The site asks a binder to satisfy two kinds of chemistry at once. It lies on RuvC, the crossover junction endodeoxyribonuclease, here from a member of the Parcubacteria group; enzymes of this family cut Holliday junctions. Greasy target side chains (Leu122, Met123, Leu127) sit among lysines (Lys117, Lys118, Lys125, Lys126), while an aromatic stretch near the end of the chain (Tyr151, Phe156, Phe158) lies close to Arg155. Between them is a loop holding Tyr112 and the acidic Asp116. A good binder must bury the grease without leaving charges unpaired or badly matched. All structures and outcomes described here were computed by a prediction model; none was measured at the bench.

Target sequence: MRFIGIDPGTTRIGYGVVDYEKDLSLVKYGVLEISASSDIDRLNELGTRFLDLLKSVSPDVAGVEVLYFAKNQKTALSVSQARGVILYLLSKTGIPIYEYGPNHVKQALTSYGASDKKAVALMVKKLLKIDILSGHDDASDALAIAITTAYSHGRFDFYRSG

The starting binder was a 94-residue minibinder of three helices.

Starting binder sequence: SEEELEREIREEVKELEEDFQENHAELIANDSDDKSDEELIEIFEAVYELYQKQLDIVEETLENYGYSDFLERLAAYLREMLSAIEEVIEELRQ

Computed backbone of the complex, before any changes:
């Protein structure tokens, strides 16, 4: 099965794609950098590029990060709008969509939700058997969401209370 | 039933995790990106021990009950995590 993990941001949307059947393997990862200047044009660019990404990778399941800590109200609104476009487009595909808090992703990969980014990144590298993870936190975070989705989808979510 | 078995195993796995968090509270409470390689090794060794205890319970349960898709998937997950943690520790020690 193919899993996509998405870390929504204002102008940078992290994505990671993994395959998991018997073994976990990396398919693709990156960041959608949105360059349009107006709010409406940014959402249109995001929608177009995200739809192209979905067509290119054809995921079976999606994981999306939930927003918990919005220190800037303007940033939180912009991320929520981007997240809304992503969730809408995912819903039209008919695939299962799971949402994860950042502590849930950390706990799934390191067994404790207060783990630091270095600990998570090290686990991502070893679980995917890659020597170098291209140097951006957004891509590592998106891959962590994808891995968590692959291990936890359906009734195999070991860290969710019922 | 299999549902009761899954509930019991989830509870045992969670209790071990809670014991781990209590026993290492000071070490894991530091939510900074400043941890040294030595501190990370200590943490990952403790996580390895946690996952090994969980895997032992799951494997013993599988021996007693035979096939369970839930338990097989949990065991596979724990084995992957244990293997990855060994490699993380190895990298940190070089």
């Amino acid at each position: 099965m193919r899993f996509i993990g998405i870390d929504p941001g204002t102008t940078r949307i992290g994505y990671g794609v993994v395959d998991y059947e018997k073994d976990l393997s990396l398919v693709k990862y990156g960041v959608l950098e949105i360059s349009a200047s107006s709010d409406i044009d940014r959402l249109n660019e995001l929608g177009t590029r995200f739809l192209d990404l979905l067509k290119s990778v054809s995921p079976d399941v999606a994981g999306v990060e939930v927003l918990y800590f919005a220190k800037n109200q303007k940033t939180a609104l912009s991320v929520s709008q981007a997240r809304g476009v992503i969730l809408y487009l995912l819903s039209k595909t008919g695939i299962p969509i799971y949402e994860y808090g950042p502590n849930h992703v950390k706990q799934a990969l390191t067994s404790y939700g207060a783990s630091d980014k270095k600990a998570v990144a090290l686990m991502v590298k070893k679980l995917l058997k890659i020597d170098i993870l291209s140097g951006h936190d957004d891509a590592s975070d998106a891959l962590a969401i994808a891995i968590t989705t692959a291990y936890s989808h359906g009734r195999f979510d070991f860290y969710r209370s019922g | 039933s299999e549902e009761e078995l899954e509930r019991e195993i989830r509870e045992e796995v969670k209790e071990l995790e809670e014991d781990f968090q209590e026993n290492h509270a000071e070490l894991i409470a530091n939510d900074s990106d400043d941890k040294s390689d030595e501190e990370l090794i200590e943490i990952f060794e403790a996580v390895y021990e946690l996952y090994q205890k969980q895997l032992d319970i799951v494997e013993e349960t599988l021996e007693n009950y035979g096939y369970s898709d839930f338990l097989e998937r949990l065991a596979a997950y724990l084995r992957e995590m244990l293997s990855a943690i060994e490699e993380v520790i190895e990298e940190l020690r070089q």

Helix 1 ran past Arg155 and Tyr112, helix 2 covered Tyr112, Lys118 and Met123, and helix 3 spanned the aromatic stretch and the lysine-flanked greasy patch.

Trial 1 combined E6D, F20Y, E80L and A84K. In the starting binder, Glu6 on helix 1 paired with target Arg155, and Phe20 grazed target Ser111 and Tyr112. On helix 3, Glu80 sat near the like-charged target Asp23, and Ala84 nestled against target Met123, Lys126 and Leu127. For the binder in complex with the target, this four-change variant was predicted to be a strongly affinity-reducing change, so the starting binder remained the best design so far. Asp6 lost its partner, and Lys84 kept only target Lys126. Leu80 did gain contact with target Leu127 and Tyr151. Placing one lysine against another probably hurt, though the four effects cannot be separated.

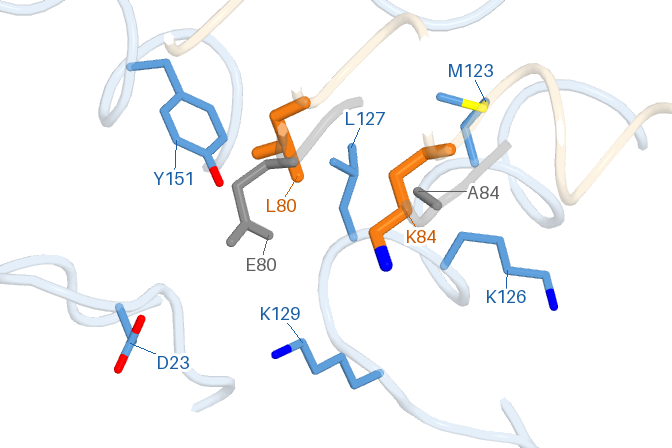
Close-up of A84K and E80L in trial 1, with the old side chains gray, the new ones orange, and target residues Asp23, Met123, Lys126, Leu127, Lys129 and Tyr151 blue. Only one of the repeated predictions is pictured each time, with dashes for its possible hydrogen bonds; some don't hold up in repeat predictions, and the text doesn't count them.

Trial 2 combined E2K, F44T, R73L and A84G. Binder Glu2 had no steady contact. Phe44, on helix 2, lay against target Ala119 and Met123; Arg73, on helix 3, lay against target Phe156; Ala84 was as before. Carrying these changes, the binder was predicted to bind much worse than the best design so far, which stood. The model gave no trustworthy placement, so the new contacts are unknown. Swapping phenylalanine for small, polar threonine would be expected to cost greasy contact.

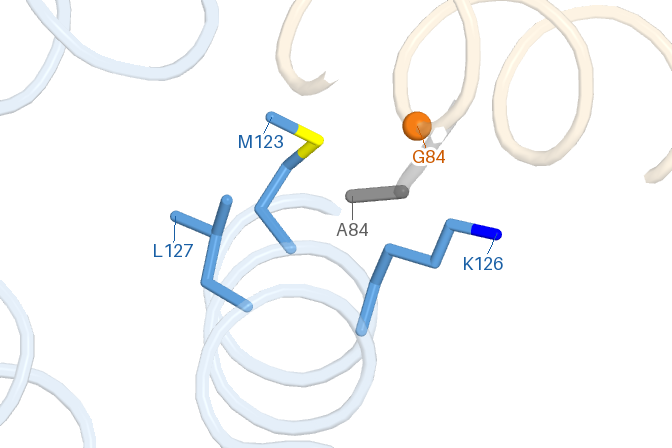
Close-up of A84G in trial 2, with target residues Met123, Lys126 and Leu127.

Trial 3 paired F70Y with A76H, both on helix 3. Phe70 touched target Phe156 and Phe158, while Ala76 had no steady contact. For F70Y with A76H, the predicted binding call was unchanged, and the best design so far was kept. Tyr70 held on to Phe158 only, and His76 hydrogen-bonded to the backbone of target Lys22. Binder Arg10 lost its hydrogen bonds to the backbone of target Arg155 and Asp157, which may have offset the new one.

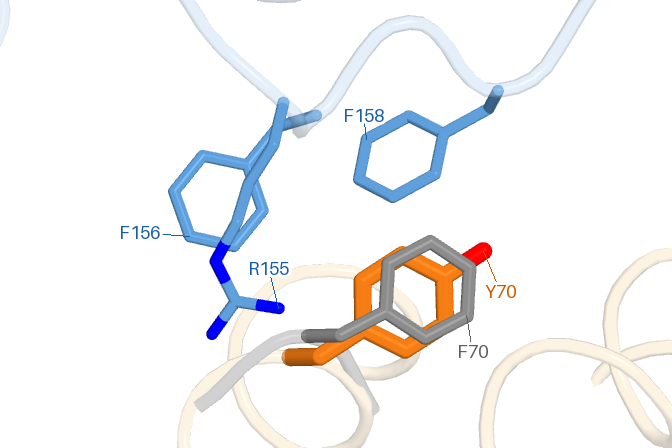
Close-up of F70Y in trial 3, with target residues Arg155, Phe156 and Phe158.

Trial 4 paired V13M on helix 1 with V47M on helix 2. Val13 had no steady contact; Val47 sat against target Ser111. For the complex, this double variant was predicted to be an affinity-neutral change, and the best design so far did not move. Met13 still touched nothing steadily, while Met47 reached target Thr110 instead of Ser111. One modest contact had replaced another, which may be why little changed.

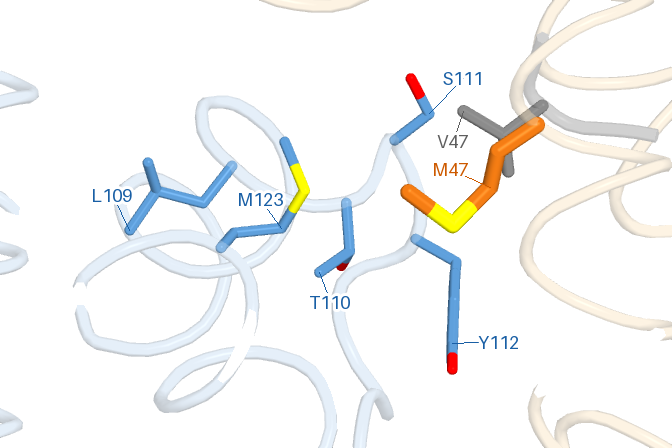
Close-up of V47M in trial 4, with target residues Leu109, Thr110, Ser111, Tyr112 and Met123.

Trial 5 combined E6A, L40F, R73E and E91R. Glu6 paired with target Arg155, Leu40 on helix 2 covered target Lys118, and Arg73 lay against target Phe156. Glu91, near the end of helix 3, formed salt bridges with target Lys125 and Lys126. Carrying all four, the binder was predicted to bind much worse than the best design so far, which was retained. Phe40 touched target Asp116 and Lys118, and Glu73 gained a salt bridge with Arg155. Ala6 lost its contact, however, and Arg91 only brushed Lys126. Reversing the charge beside two lysines is a likely part of the cost.

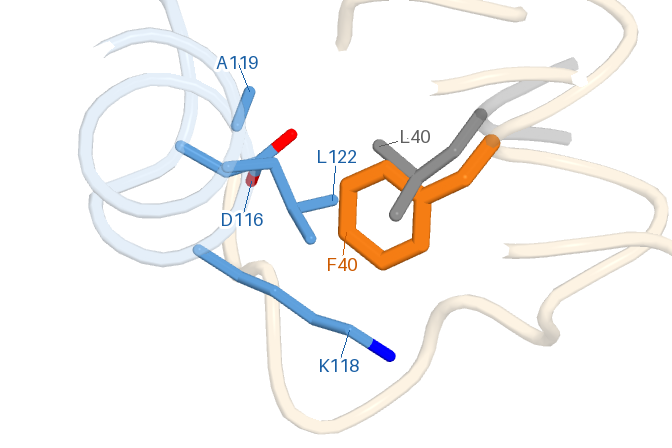
Close-up of L40F in trial 5, with target residues Asp116, Lys118, Ala119 and Leu122.

Trial 6 paired D69E with Y77F on helix 3. Asp69 made slight contact with target Arg155 and Phe156. Tyr77 hydrogen-bonded to the backbone of target Ala108 and rested on target Tyr151 and Phe158. For D69E with Y77F, the computed binding call was unchanged, so neither was carried forward. Glu69 formed a salt bridge with Arg155; Phe77 lacked the hydroxyl and its hydrogen bond but kept its aromatic neighbors and added Tyr159. The gain and the loss may have roughly cancelled.

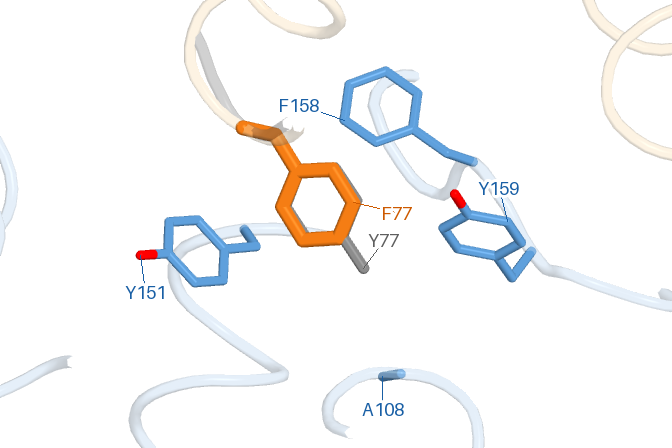
Close-up of Y77F in trial 6, with target residues Ala108, Tyr151, Phe158 and Tyr159.

Trial 7 combined Y51R, F70I, A84S and E91N. Tyr51 on helix 2 lay against target Ser111, Phe70 against Phe156 and Phe158, and Ala84 against Met123, Lys126 and Leu127; Glu91 held its two lysines. For the complex, this variant was predicted to be an affinity-reducing change, and the best design so far stayed. Arg51 gained hydrogen bonds to target Ser111, Tyr159 and the backbone of Gln107. Ile70 touched Arg155 and Phe156, and Ser84 kept all its contacts. Asn91 barely reached Lys126: without a negative charge it could not form the salt bridges, a plausible contributor to the loss.

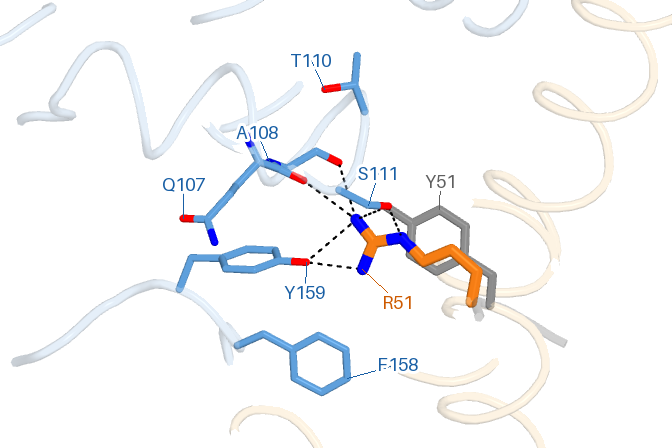
Close-up of Y51R in trial 7, with target residues Gln107, Ala108, Thr110, Ser111, Phe158 and Tyr159.

Trial 8 combined F20D, F44W, L50I and M81I. Phe20 grazed target Ser111 and Tyr112, and Leu50 on helix 2 grazed Ser111. Phe44 lay against Ala119 and Met123, and Met81 on helix 3 against Leu109, Met123 and Leu127. Carrying these, the binder was predicted to bind much worse than the best design so far, which remained. No reliable pose came back, so the contacts cannot explain the result. The bulkier tryptophan may have fitted poorly.

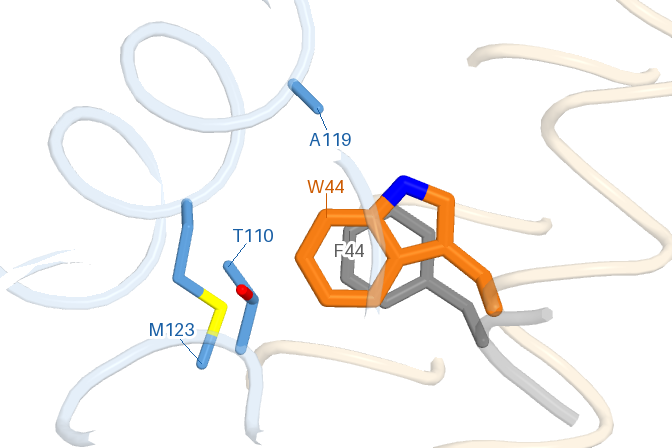
Close-up of F44W in trial 8, with target residues Thr110, Ala119 and Met123.

Trial 9 paired F44D with L50A on helix 2, again altering the contacts with Ala119 and Met123 and the light touch on Ser111. For F44D with L50A, the predicted binding call was weakened, and the best design so far held. Asp44 touched nothing steadily, and Ala50 only skimmed target Tyr112. A small, charged side chain is a poor substitute for phenylalanine beside alanine and methionine.

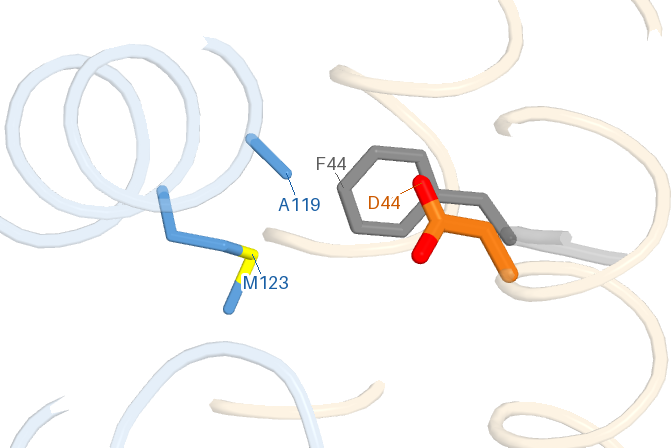
Close-up of F44D in trial 9, with target residues Ala119 and Met123.

Trial 10 paired D31L, in the loop after helix 1, with L92E near the end of helix 3. Asp31 touched target Ala114, and Leu92 covered target Leu122. For the complex, the pair was predicted to be an affinity-reducing change, leaving the best design so far in place. Leu31 moved onto target Tyr112, while Glu92 hardly met Leu122. Putting a charge where leucine had met leucine probably contributed.

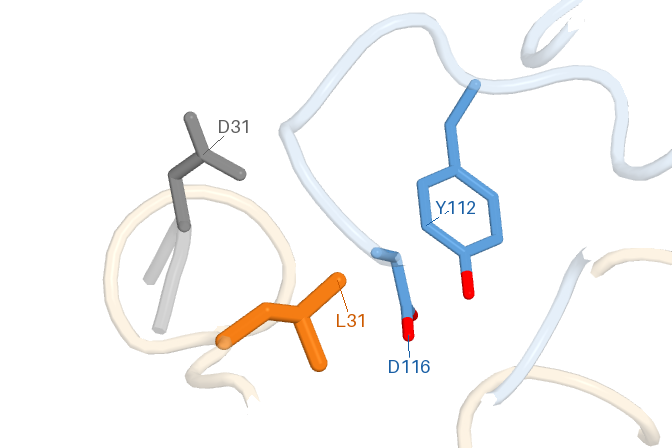
Close-up of D31L in trial 10, the old binder laid onto the new pose, with target residues Tyr112 and Asp116.

Trial 11 combined D31E, K35I, Y77F and V88I. Asp31 touched target Ala114, and Lys35, in the same loop, slightly touched target Asp116. Tyr77 had its hydrogen bond and aromatic contacts, and Val88 on helix 3 covered Leu122, Met123 and Lys126. Carrying these, the binder was predicted to bind much worse than the best design so far, which was kept. Glu31 lost its contact, Ile35 lay against Asp116 and Lys118, Phe77 kept only the aromatic contacts, and Ile88 kept all of Val88's. A greasy isoleucine between two charged residues is a poor match, but the contacts do not fully explain so large a drop.

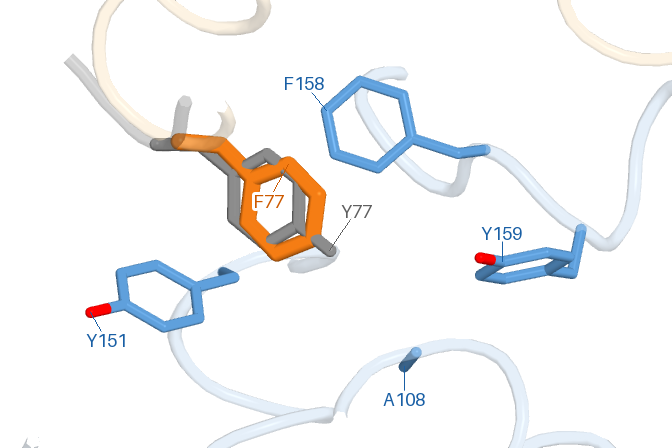
Close-up of Y77F in trial 11, with target residues Ala108, Tyr151, Phe158 and Tyr159.

Trial 12 paired E80I with A84E on helix 3, where Glu80 sat near target Asp23 and Ala84 against Met123, Lys126 and Leu127. For E80I with A84E, the computed binding call was strongly weakened, and the best design so far stood. Ile80 only skimmed Leu127 and Tyr151; Glu84 kept Lys126 but lost Met123 and Leu127. Opposite charge near Lys126 apparently did not repay the lost greasy contact.

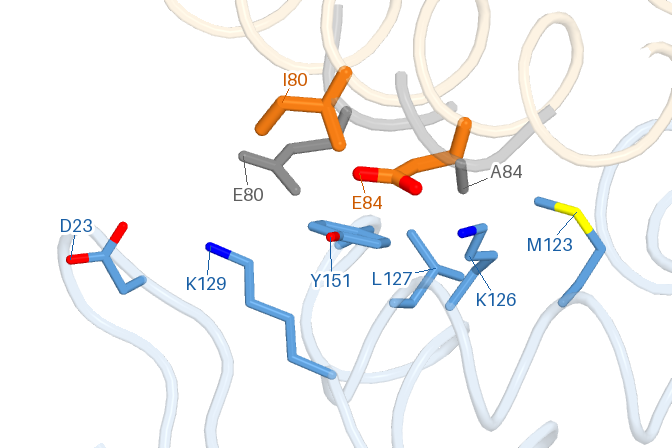
Close-up of A84E and E80I in trial 12, with target residues Asp23, Met123, Lys126, Leu127, Lys129 and Tyr151.

Trial 13 combined E17Q, K35H, Y51H and A76H. Glu17 on helix 1 hydrogen-bonded to target Gln107 and touched Tyr159. Lys35 slightly touched Asp116, Tyr51 lay against Ser111, and Ala76 had no steady contact. For the complex, this variant was predicted to be an affinity-enhancing change; all four changes were carried forward as the best design so far. Gln17 hydrogen-bonded to the backbone of target Ser111, and His51 to Ser111 itself. His35 bonded to Asp116 through both its backbone and its side chain. His76 touched target Tyr20 and hydrogen-bonded to the backbone of Lys22. The added polar contacts probably helped, but no single change can claim the gain.

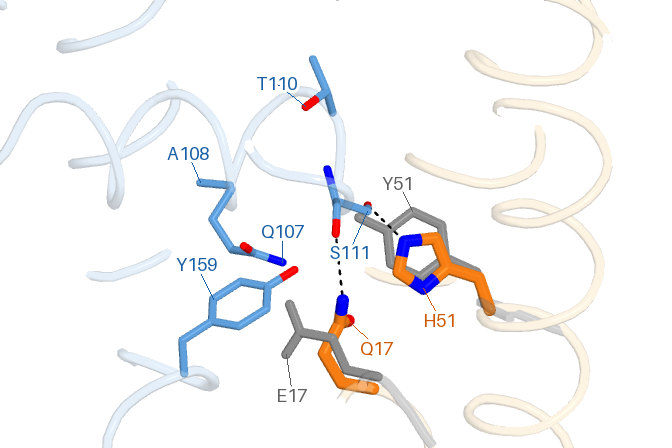
Close-up of Y51H and E17Q in trial 13, with target residues Gln107, Ala108, Thr110, Ser111 and Tyr159.

Trial 14 paired E80L with V88K on helix 3. In the new best design, Glu80 formed a salt bridge with target Lys129 while still near Asp23, and Val88 covered Leu122, Met123 and Lys126. Carrying both, the binder was predicted to bind much worse than the best design so far, which was unchanged. No dependable pose emerged. Lysine at 88 would be expected to put positive charge near Lys126, and leucine at 80 cannot pair with Lys129.

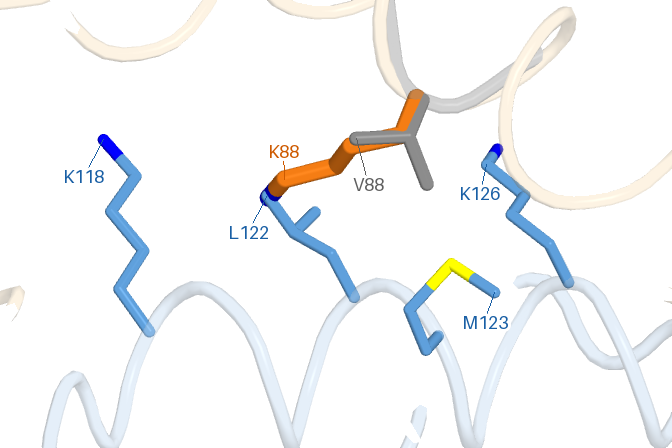
Close-up of V88K in trial 14, the variant laid onto the earlier design's pose, with target residues Lys118, Leu122, Met123 and Lys126.

Trial 15 combined D37Q, V47T, R73Q and E91R. Asp37 on helix 2 paired with target Lys118, and Val47 touched Ser111 and Tyr112. Arg73 hydrogen-bonded to the backbone of target Ala150 and lay against Phe156, and Glu91 paired with Lys125 and Lys126. For this combination, the predicted binding call was strongly weakened, and the best design so far was retained. Gln37 and Arg91 had no steady contacts, Thr47 made only light ones, and Gln73 kept Phe156 alone. Losing negative charge opposite the lysines at two positions is a likely cause.

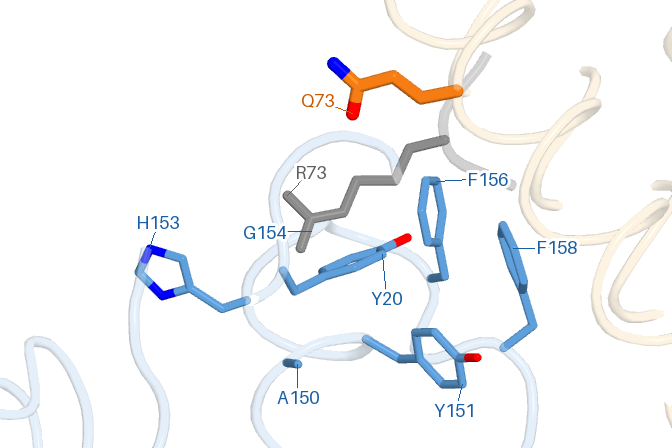
Close-up of R73Q in trial 15, with target residues Tyr20, Ala150, Tyr151, His153, Gly154, Phe156 and Phe158.

Trial 16 combined F20L, R73Q, M81F and E91R. Phe20 now lay against target Tyr112, Met81 against Leu109, Met123 and Leu127, and Arg73 and Glu91 were as in trial 15. For the complex, this variant was predicted to be a strongly affinity-reducing change, and the best design so far stayed. With no credible pose, its contacts are unknown; the reversed charge at 91 again would be expected to clash with the lysines.

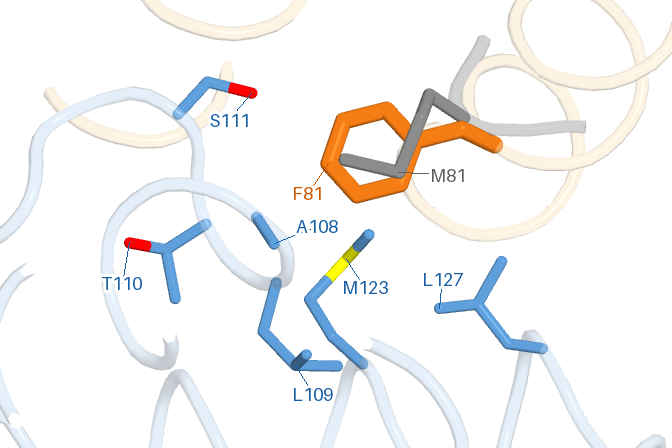
Close-up of M81F in trial 16, the variant laid onto the earlier design's pose, with target residues Ala108, Leu109, Thr110, Ser111, Met123 and Leu127.

Trial 17 combined F44V, Y77R, I85M and E87R. Phe44 lay against Ala119 and Met123, and Tyr77 against Tyr151 and Phe158, with hydrogen bonds to Tyr159 and the backbone of Ala108. On helix 3, Ile85 touched Met123 and Glu87 touched Lys126. Carrying these, the binder was predicted to bind much worse than the best design so far, which held. Val44 fell short of any steady contact. Arg77 kept Tyr151 and Phe158 and hydrogen-bonded to the backbone of Tyr151 and Phe156; Met85 kept Met123, and Arg87 stayed at Lys126. The smaller valine and the arginine beside lysine are plausible causes.

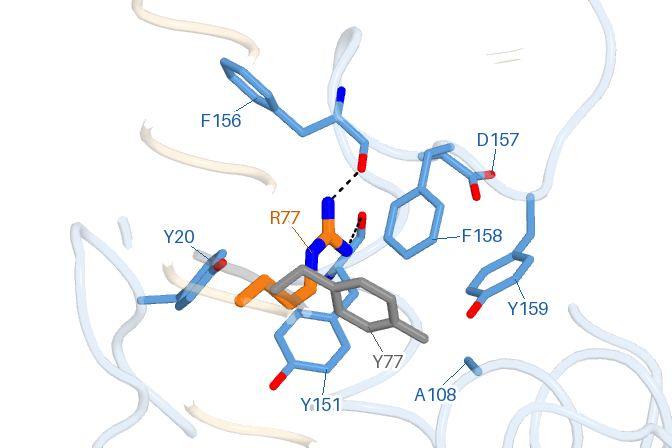
Close-up of Y77R in trial 17, with target residues Tyr20, Ala108, Tyr151, Phe156, Asp157, Phe158 and Tyr159.

Trial 18 paired V47M with N64E, both on helix 2. Val47 touched target Ser111 and Tyr112; Asn64 had no steady target contact. For V47M with N64E, the computed binding call was improved, and both changes were carried forward. Met47 lay against target Thr110, Glu64 still touched nothing steadily, and Arg10 settled against Arg155 and Phe158. The contacts do not clearly explain the gain. V47M had been neutral alongside V13M in the starting binder, so the credit cannot be assigned.

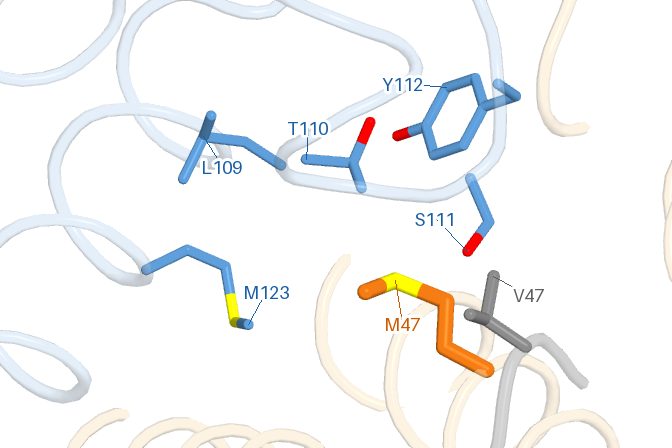
Close-up of V47M in trial 18, with target residues Leu109, Thr110, Ser111, Tyr112 and Met123.

That variant was the best overall, differing from the start by E17Q, K35H, V47M, Y51H, N64E and A76H.

Final binder sequence: SEEELEREIREEVKELQEDFQENHAELIANDSDDHSDEELIEIFEAMYELHQKQLDIVEETLEEYGYSDFLERLAHYLREMLSAIEEVIEELRQ

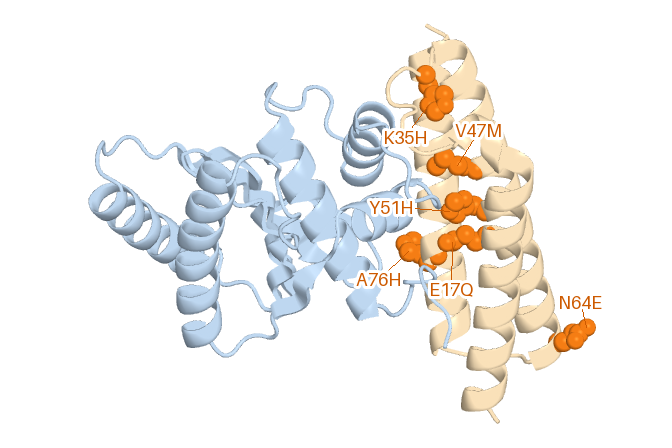
The whole final complex, with the target pale blue, the binder pale orange, and the side chains that differ from the start shown as orange spheres.

The predictions favor a binder that meets this target's greasy patch with well-fitted, uncharged side chains: Phe44 against Ala119 and Met123, and Met81, Ala84, Ile85, Val88 and Leu92 around Leu122, Met123 and Leu127. Every replacement tried at 44, 81 and 84 came in a weakened combination, though none was tested alone. Position 84 seems to want something small, yet neither glycine nor serine came through in its combination.

Around the patch, the lysines call for acids: Asp37 for Lys118, Glu80 for Lys129, and Glu91 for Lys125 and Lys126. Arginine or asparagine at 91 always accompanied a loss. The aromatic stretch favors Phe70, Arg73, Leu74 and Tyr77; tyrosine at 70 and phenylalanine at 77 were each tolerated in one pairing. Near Asp116, His35 offers a hydrogen bond, and His76 does the same at Lys22 and Asp23, but their separate worth is untested. What to avoid is positive charge facing the lysines, charge buried in the greasy patch, and trading a snug greasy contact for a lone new polar one.